The binder covered a surface of a bacterial ABM domain-containing protein made up of a helix rich in basic side chains, the edge of a neighbouring strand, a second helical patch and a lysine-rich C-terminal tail.

Target sequence: MKKIFHLQVENKNSDRLVDAIKHEIRKYIKRERAKKTPEGFHFWEFECRFGETSENAEAVHQADLSEEIDKAHSAKWSECYVEIIAVPAKKPATPAKVVEEKK

Starting design, a 67-residue minibinder: GRRLTFEYLDFDVYASFDEEDKKYPVLYPYYDENDRFYEGYARVKASNERELKRKIKRIIREVLAAQ

The two are predicted to dock like this:
């Protein structure tokens, strides 16, 4: 995904726009996670960039996208640029390990 | 046929078989009650798909109980 989202639209609630953007991003990631990985890989990881424009966008972790969108909304940005590139991986980049905690 | 995906209690689950250690690396991404994103991960030993799903569902219920 390489997309500009509008955070302010005439006759639309901006909080609802933010919620719709977050939903679209989660839906996109879910579709990409469902795709078959290349042999030797088990997961899709996502390299993300976020900013006001594509030219000034900076790398962000997937877990931080929601917070960055909220910050842009609070700062009254008219739009934001979101870039999400699926990359095959053997292990998750941000693990929450629970296997050894089971009894 | 060594790949499994399903939904359980609003978790999306992705599992595939790893021939190197004969286990299933399992990813179950989720959001907590504060809308914080996590990538849940476990390596699960299972002889068949039914056993695998049962173990993953137990892991997910334990994650929910710990919140």
């Amino acid at each position: 995904m390489k997309k500009i989202f509008h955070l302010q639209v005439e006759n639309k609630n901006s909080d609802r726009l933010v919620d719709a953007i977050k939903h679209e991003i989660r839906k996109y990631i879910k579709r990409e996670r469902a795709k078959k990985t290349p042999e030797g890989f088990h997961f899709w990881e996502f390299e993300c960039r976020f900013g006001e424009t594509s030219e000034n966008a900076e790398a962000v972790h997937q877990a931080d996208l929601s917070e960055e969108i909220d910050k842009a909304h609070s700062a009254k940005w008219s739009e934001c640029y979101v870039e999400i590139i699926a990359v095959p991986a053997k292990k998750p980049a941000t693990p929450a390990k629970v296997v050894e905690e089971k009894k | 046929g060594r790949r499994l995906t399903f939904e359980y209690l609003d978790f999306d689950v992705y599992a595939s078989f790893d021939e190197e250690d004969k286990k299933y690396p399992v990813l179950y991404p989720y959001y907590d009650e504060n809308d914080r994103f996590y990538e849940g991960y476990a390596r699960v030993k299972a002889s068949n798909e039914r056993e695998l799903k049962r173990k993953i569902k137990r892991i997910i219920r334990e994650v929910l109980a710990a919140q």

The minibinder met this surface with four strands. Its E7, D12 and D35 formed salt bridges with the target helix at K30 and R26, while its P25, L27 and Y41 gathered around target F43. All structures and effects described here were computed, not measured, and real binding may differ. Each round mutated the best design so far, called the template.

## Round 1: F37Y

F37Y was predicted to strengthen binding. On the binder's fourth strand, phenylalanine had rested against target Q62 and A63. Tyrosine kept that packing and added hydrogen bonds to target R33 and Q62, suggesting that a hydroxyl suited the polar rim of this patch. The variant became the template.

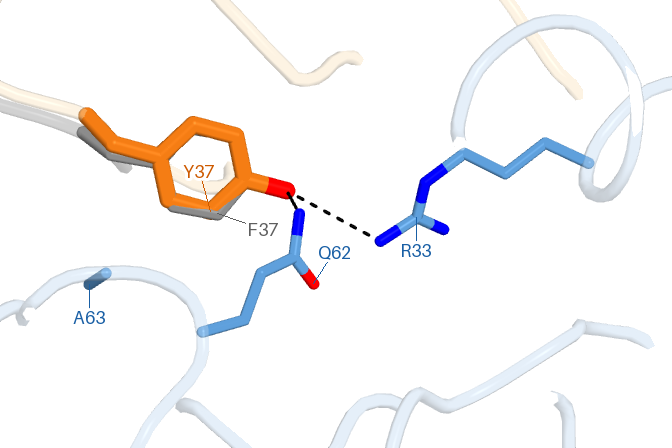
F37Y near target R33, Q62 and A63, with the old side chain gray, the new one orange and target residues blue. The close-ups each come from a single predicted structure, whose polar contacts are dashed; the description keeps to bonds found in a majority of the models.

## Round 2: P25M and L27F

With P25M and L27F in place, the binder plausibly bound about as well as before. On strand 3, methionine covered target H42 and F43 as proline had. Phenylalanine retained target F43 but exchanged P92 for R33. The extra bulk brought no evident benefit, and the template stood.

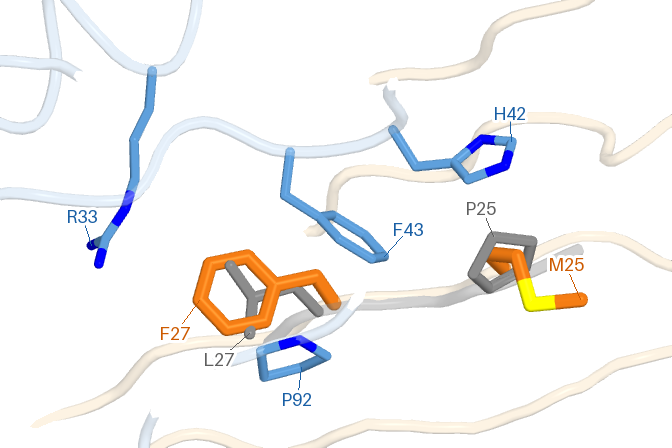
P25M and L27F near target R33, H42, F43 and P92.

## Round 3: P25L and Y38Q

P25L with Y38Q likely favored complex formation in the model. Leucine lay against the same target rings as proline, H42 and F43, and binder position 38 had no lasting contact before or after. Binder R43 gained a salt bridge to target E100 and a backbone hydrogen bond to E101. Leucine may have suited the strand better, though neither mutation was tested alone. Both were kept.

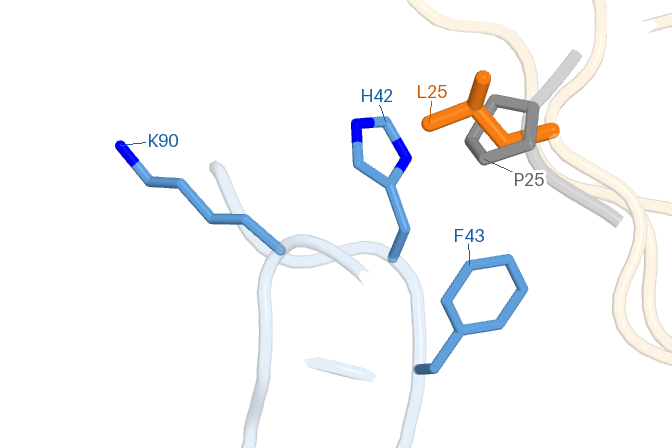
P25L near target H42, F43 and K90.

## Round 4: E39L and Y41E

The predicted effect of E39L with Y41E was a large reduction in binding. No reliable arrangement of the complex emerged. Binder E39 had paired with target R33, while Y41 had lain against target F43, P92 and V98 and joined the tail through backbone hydrogen bonds. Putting a charge among those nonpolar neighbours was a plausible cause. The pair was discarded.

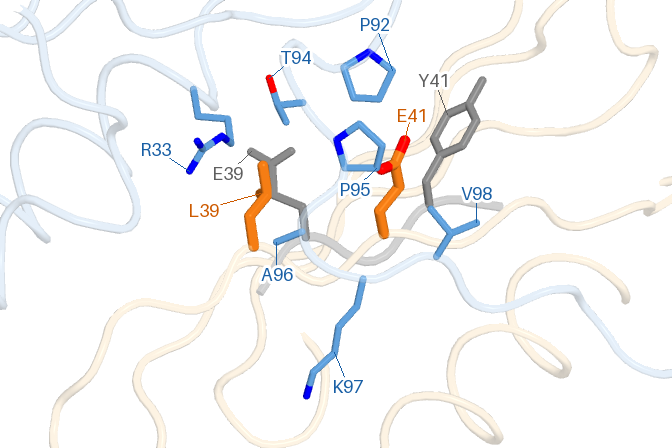
E39L and Y41E near target R33, P92 and T94 through V98.

## Round 5: S16Q and K23R

With S16Q and K23R, the expected affinity fell. On strand 2, glutamine preserved serine's hydrogen bond to target H42 but not its close packing. Arginine reached target K103 and the E101 backbone, where lysine had only grazed E100, while binder Y41 lost target V98. The new tail contacts apparently did not compensate, and neither mutation was kept.

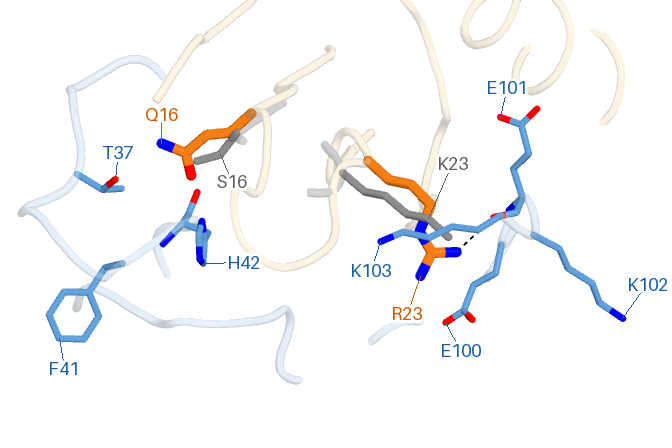
S16Q and K23R near target H42 and E100 through K103.

## Round 6: Y28L

Carrying Y28L, the binder was predicted to bind like the template. The strand 3 tyrosine had only brushed target V99, and leucine found no steady partner. Binder Y41, A42 and R43 lost some contact with target V98 and V99, at no apparent cost. Tyrosine stayed.

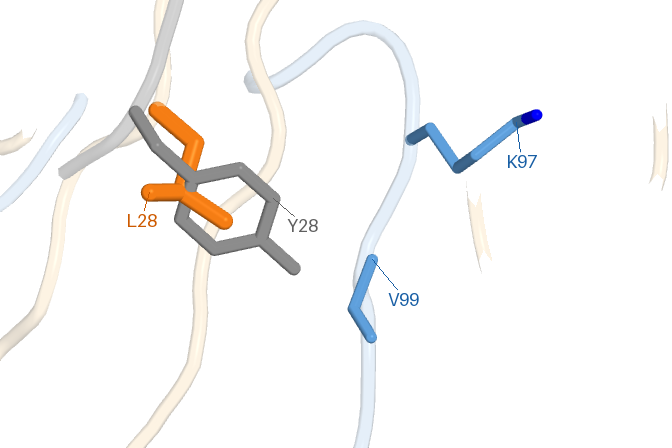
Y28L near target K97 and V99.

## Round 7: D12R, D18S and I59R

D12R, D18S and I59R together greatly weakened predicted binding. The complex could not be placed with confidence. Binder D12 had formed a salt bridge with target K30, D18 had skimmed H42, and helical I59 had packed against V99. Arginine could have repelled the lysine or spoiled the nonpolar contact, but these effects were not separated. All were rejected.

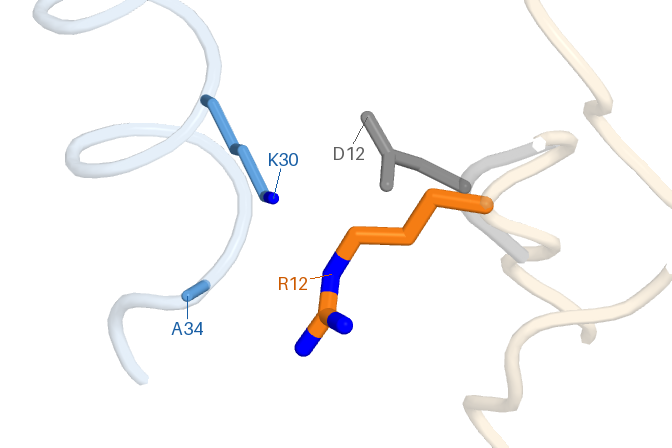
D12R near target K30 and A34.

## Round 8: S16N, Y37F and K53R

With S16N, Y37F and K53R in place, the modelled binder plausibly bound far worse. Phenylalanine still met target Q62 and A63 but lacked the hydrogen bond to R33, reversing round 1. Asparagine bonded to the backbone of target H42, and binder position 53 remained free of steady contacts. The missing hydroxyl probably explained part of the loss, and the template was retained.

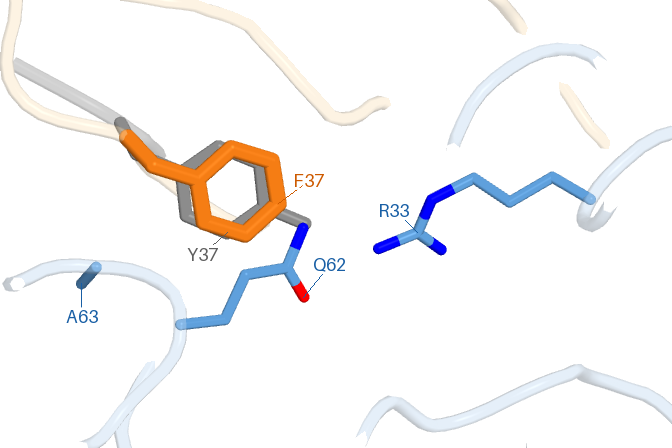
Y37F near target R33, Q62 and A63.

## Round 9: Y37W and Y41H

Y37W with Y41H was predicted to disfavor complex formation strongly. Tryptophan covered target Q62 and A63 without bonding to R33. The smaller, more polar histidine kept target P92 but lost F43, V98 and the backbone bond to K97. Aromatic character alone seemed insufficient at one or both positions, so the tyrosines stayed.

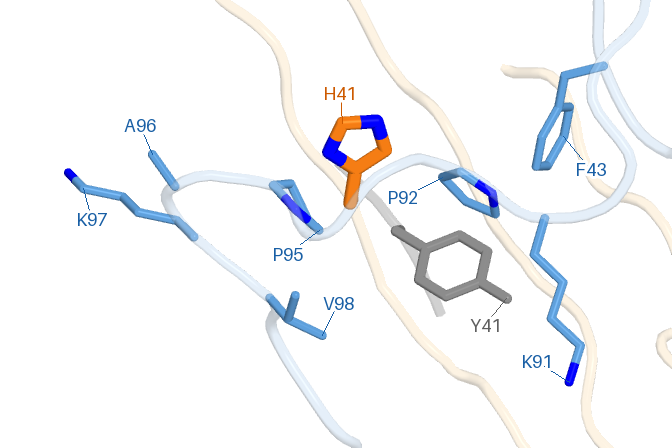
Y41H near target F43, P92, K97 and V98.

## Round 10: Y31E and G40Y

What Y31E with G40Y did to predicted binding was reduce it. Glutamate added a salt bridge to target R26, against which tyrosine had packed, and Y40 leaned on target K97, which glycine had hardly reached. Binder R43, however, lost its backbone bonds to target V99 and E101. The new ring may have displaced the tail. The pair was dropped.

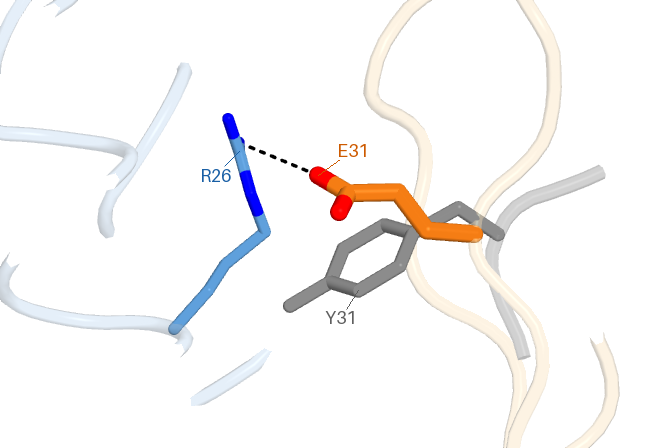
Y31E beside target R26.

## Round 11: Y31D, Y37F and E39M

With Y31D, Y37F and E39M, the computed affinity fell. Aspartate paired with target R26, but binder D35 lost its own bridge to that residue. F37 retained only target A63, and M39 gave up the bridge to target R33 while gaining a backbone bond to A96. Weaker engagement of R33 may have contributed. None was carried forward.

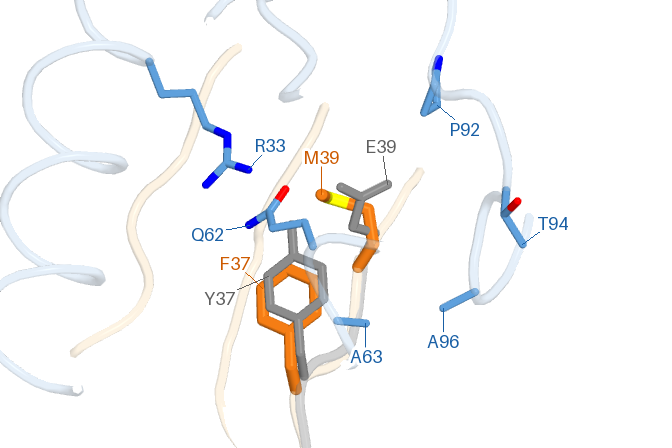
Y37F and E39M near target R33, Q62, A63 and A96.

## Round 12: R43E and K45R

Carrying R43E and K45R, the binder was expected to bind better than the template. On strand 4, arginine had held target V99, E100 and E101. Glutamate instead packed on target A96 and paired with K91, which also engaged binder D21. Loop position 45 lost its faint contact with target E101. The lysine-rich tail appeared to settle differently against a more acidic surface, and both mutations entered the template.

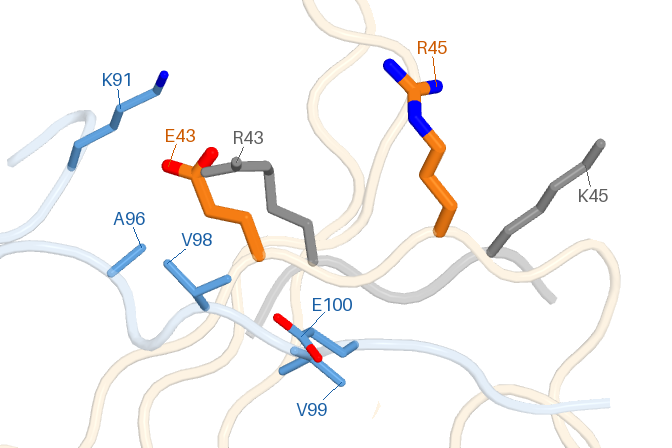
R43E and K45R near target K91, A96, V99 and E100.

## Round 13: D21A and L27V

D21A with L27V sharply weakened modelled binding. Valine still touched target F43 and P92, as leucine had. Alanine removed the binder loop's salt bridge to target K91, and binder E43 and L25 also lost that lysine. Its release offered the likeliest explanation, although the shorter valine may have contributed. The template stood.

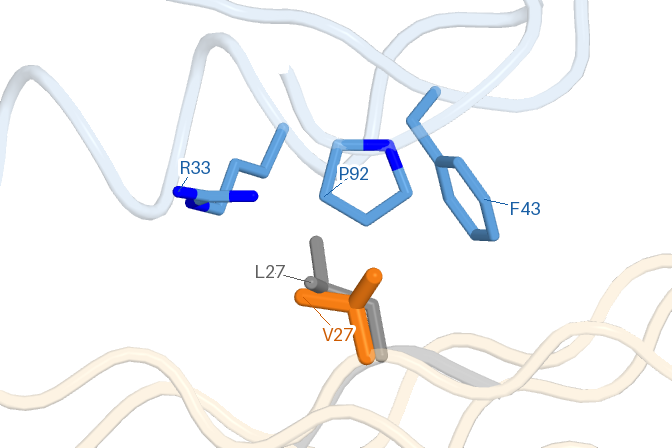
L27V near target R33, F43 and P92.

## Round 14: R3Q

With R3Q in place, predicted binding was much the same. On strand 1, arginine had hydrogen-bonded to target T37 and the backbone of F41 and H42. Glutamine kept only T37, suggesting that the longer reach and positive charge were dispensable. The template was unchanged.

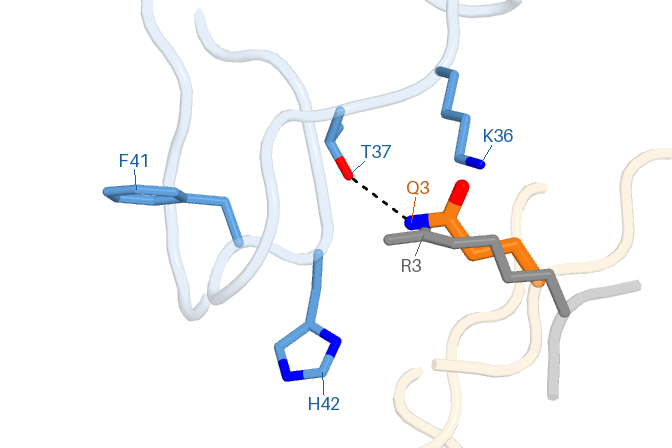
R3Q near target K36, T37, F41 and H42.

## Round 15: R3Q, Y28W and P29T

R3Q, Y28W and P29T likely favored the modelled complex. Tryptophan packed against target V99, whereas tyrosine had only skimmed K97, and binder Y41 regained target F43 and its backbone bond to V99. Threonine touched target R33 less than proline had, and Q3 bonded to target T37 and the H42 backbone. The salt bridges of binder D21 and E39 disappeared.

Because R3Q alone had been neutral, the gain probably involved the strand 3 mutations, perhaps through the larger ring supporting the tail. All three were kept.

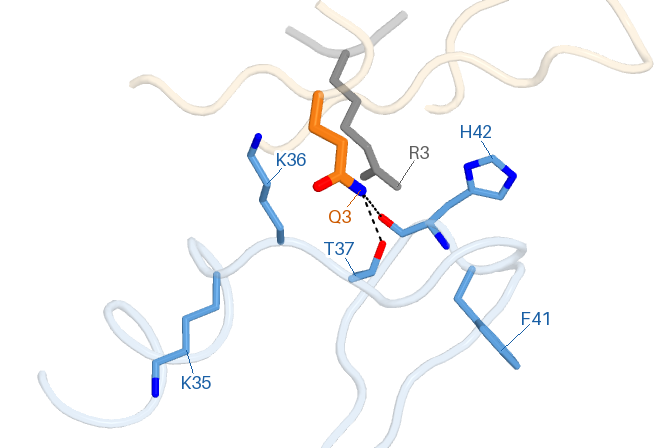
R3Q near target K36, T37, F41 and H42.

## Round 16: R2W, S16D and F17K

The computed effect of R2W, S16D and F17K was a steep loss of binding. Binder position 2 stayed without a steady partner, D16 kept serine's contacts with target H42, and position 17 still only grazed that histidine. Binder E39 lost a hydrogen bond to target T94, but the contacts did not explain so large a fall. The variant was discarded.

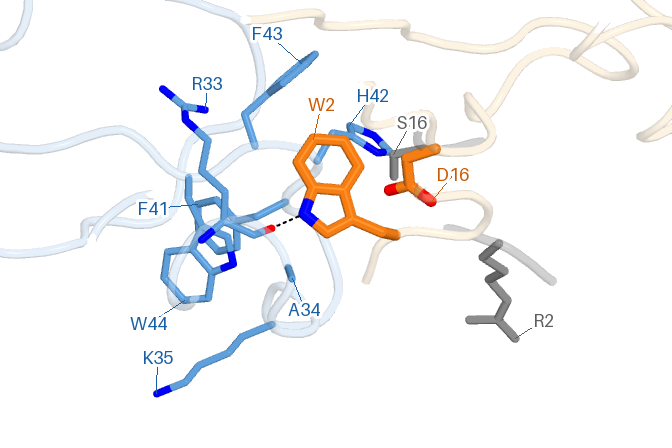
R2W and S16D near target K35, F41, H42 and F43.

## Round 17: K23F, V44I and K53R

With K23F, V44I and K53R, the predicted affinity stayed about where it was. Binder positions 23 and 53 had no persistent contacts in either form. Isoleucine on strand 4 packed against target E101, which valine had just brushed, while binder E39 lost target A96. The template remained.

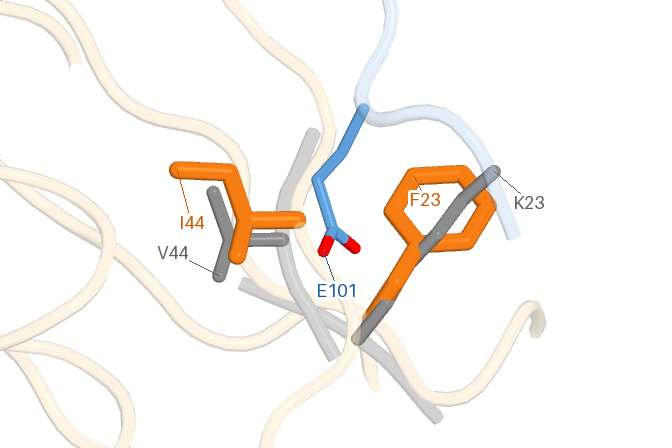
K23F and V44I near target E101.

## Round 18: K23F and V44I

Carrying only K23F and V44I, the binder was again expected to bind like the template. F23 found no partner, I44 merely grazed target E101, and binder R45 lost its backbone bond there. Comparison with round 17 suggested that K53R mattered little. Neither mutation was adopted.

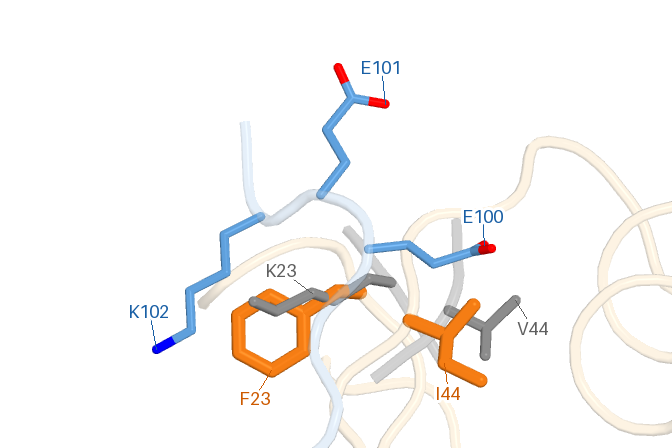
K23F and V44I near target E100, E101 and K102.

## Round 19: R2A, R45K and E62R

R2A, R45K and E62R left predicted binding essentially unchanged. Binder positions 2 and 62 lacked steady contacts throughout. Position 45 and binder K55 let go of target E101, binder R58 paired with it instead, and W28 lost target V99. The tail seemed to tolerate such exchanges, and the template stood.

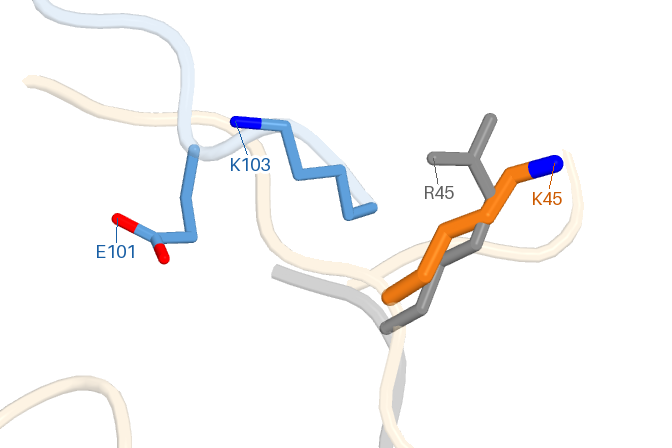
R45K near target E101 and K103.

## What the predictions favored

The best design came from round 15 and carried R3Q, P25L, Y28W, P29T, F37Y, Y38Q, R43E and K45R. Its interface was modelled with confidence, and its predicted binding far exceeded that of the start.

Final sequence: GRQLTFEYLDFDVYASFDEEDKKYLVLWTYYDENDRYQEGYAEVRASNERELKRKIKRIIREVLAAQ

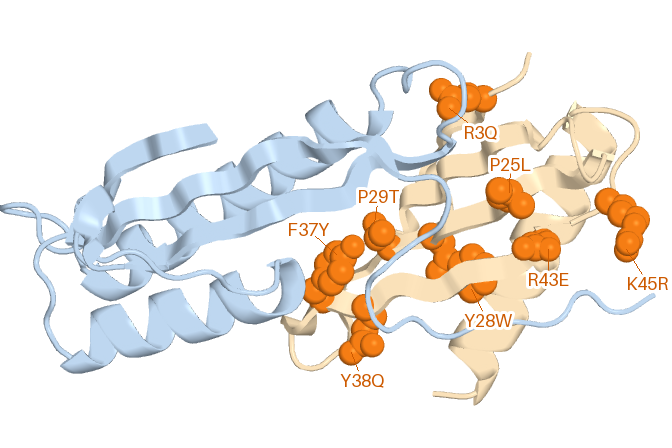
The final complex, with the target pale blue, the binder pale orange and side chains differing from the start as orange spheres.

The predictions favored tyrosine at binder position 37, where a ring covered target Q62 and A63 and a hydroxyl could reach R33. This was the only gain traced to a single mutation. The other preferences were inferred from combined mutations or retained contacts.

The nonpolar centre was best served by binder L25, L27 and Y41 around target F43, with small, polar S16 beside target H42. Along the target's tail, the favored design paired its fourth strand with the backbone and placed W28, A42 and I59 against V99. Acidic binder residues faced the target's basic ones: E7 and D12 at K30, D35 at R26, and E43 at K91.

Variants fared worse when they replaced binder Y37, Y41 or S16, exchanged Y31 for an acid, put arginine at positions 12 and 59, or removed D21 while shortening L27, though other mutations always accompanied these. Shifting contacts around target E101 made little difference. Overall, the predictions favored a nonpolar centre, an acidic rim and a strand edge left open to the target's tail.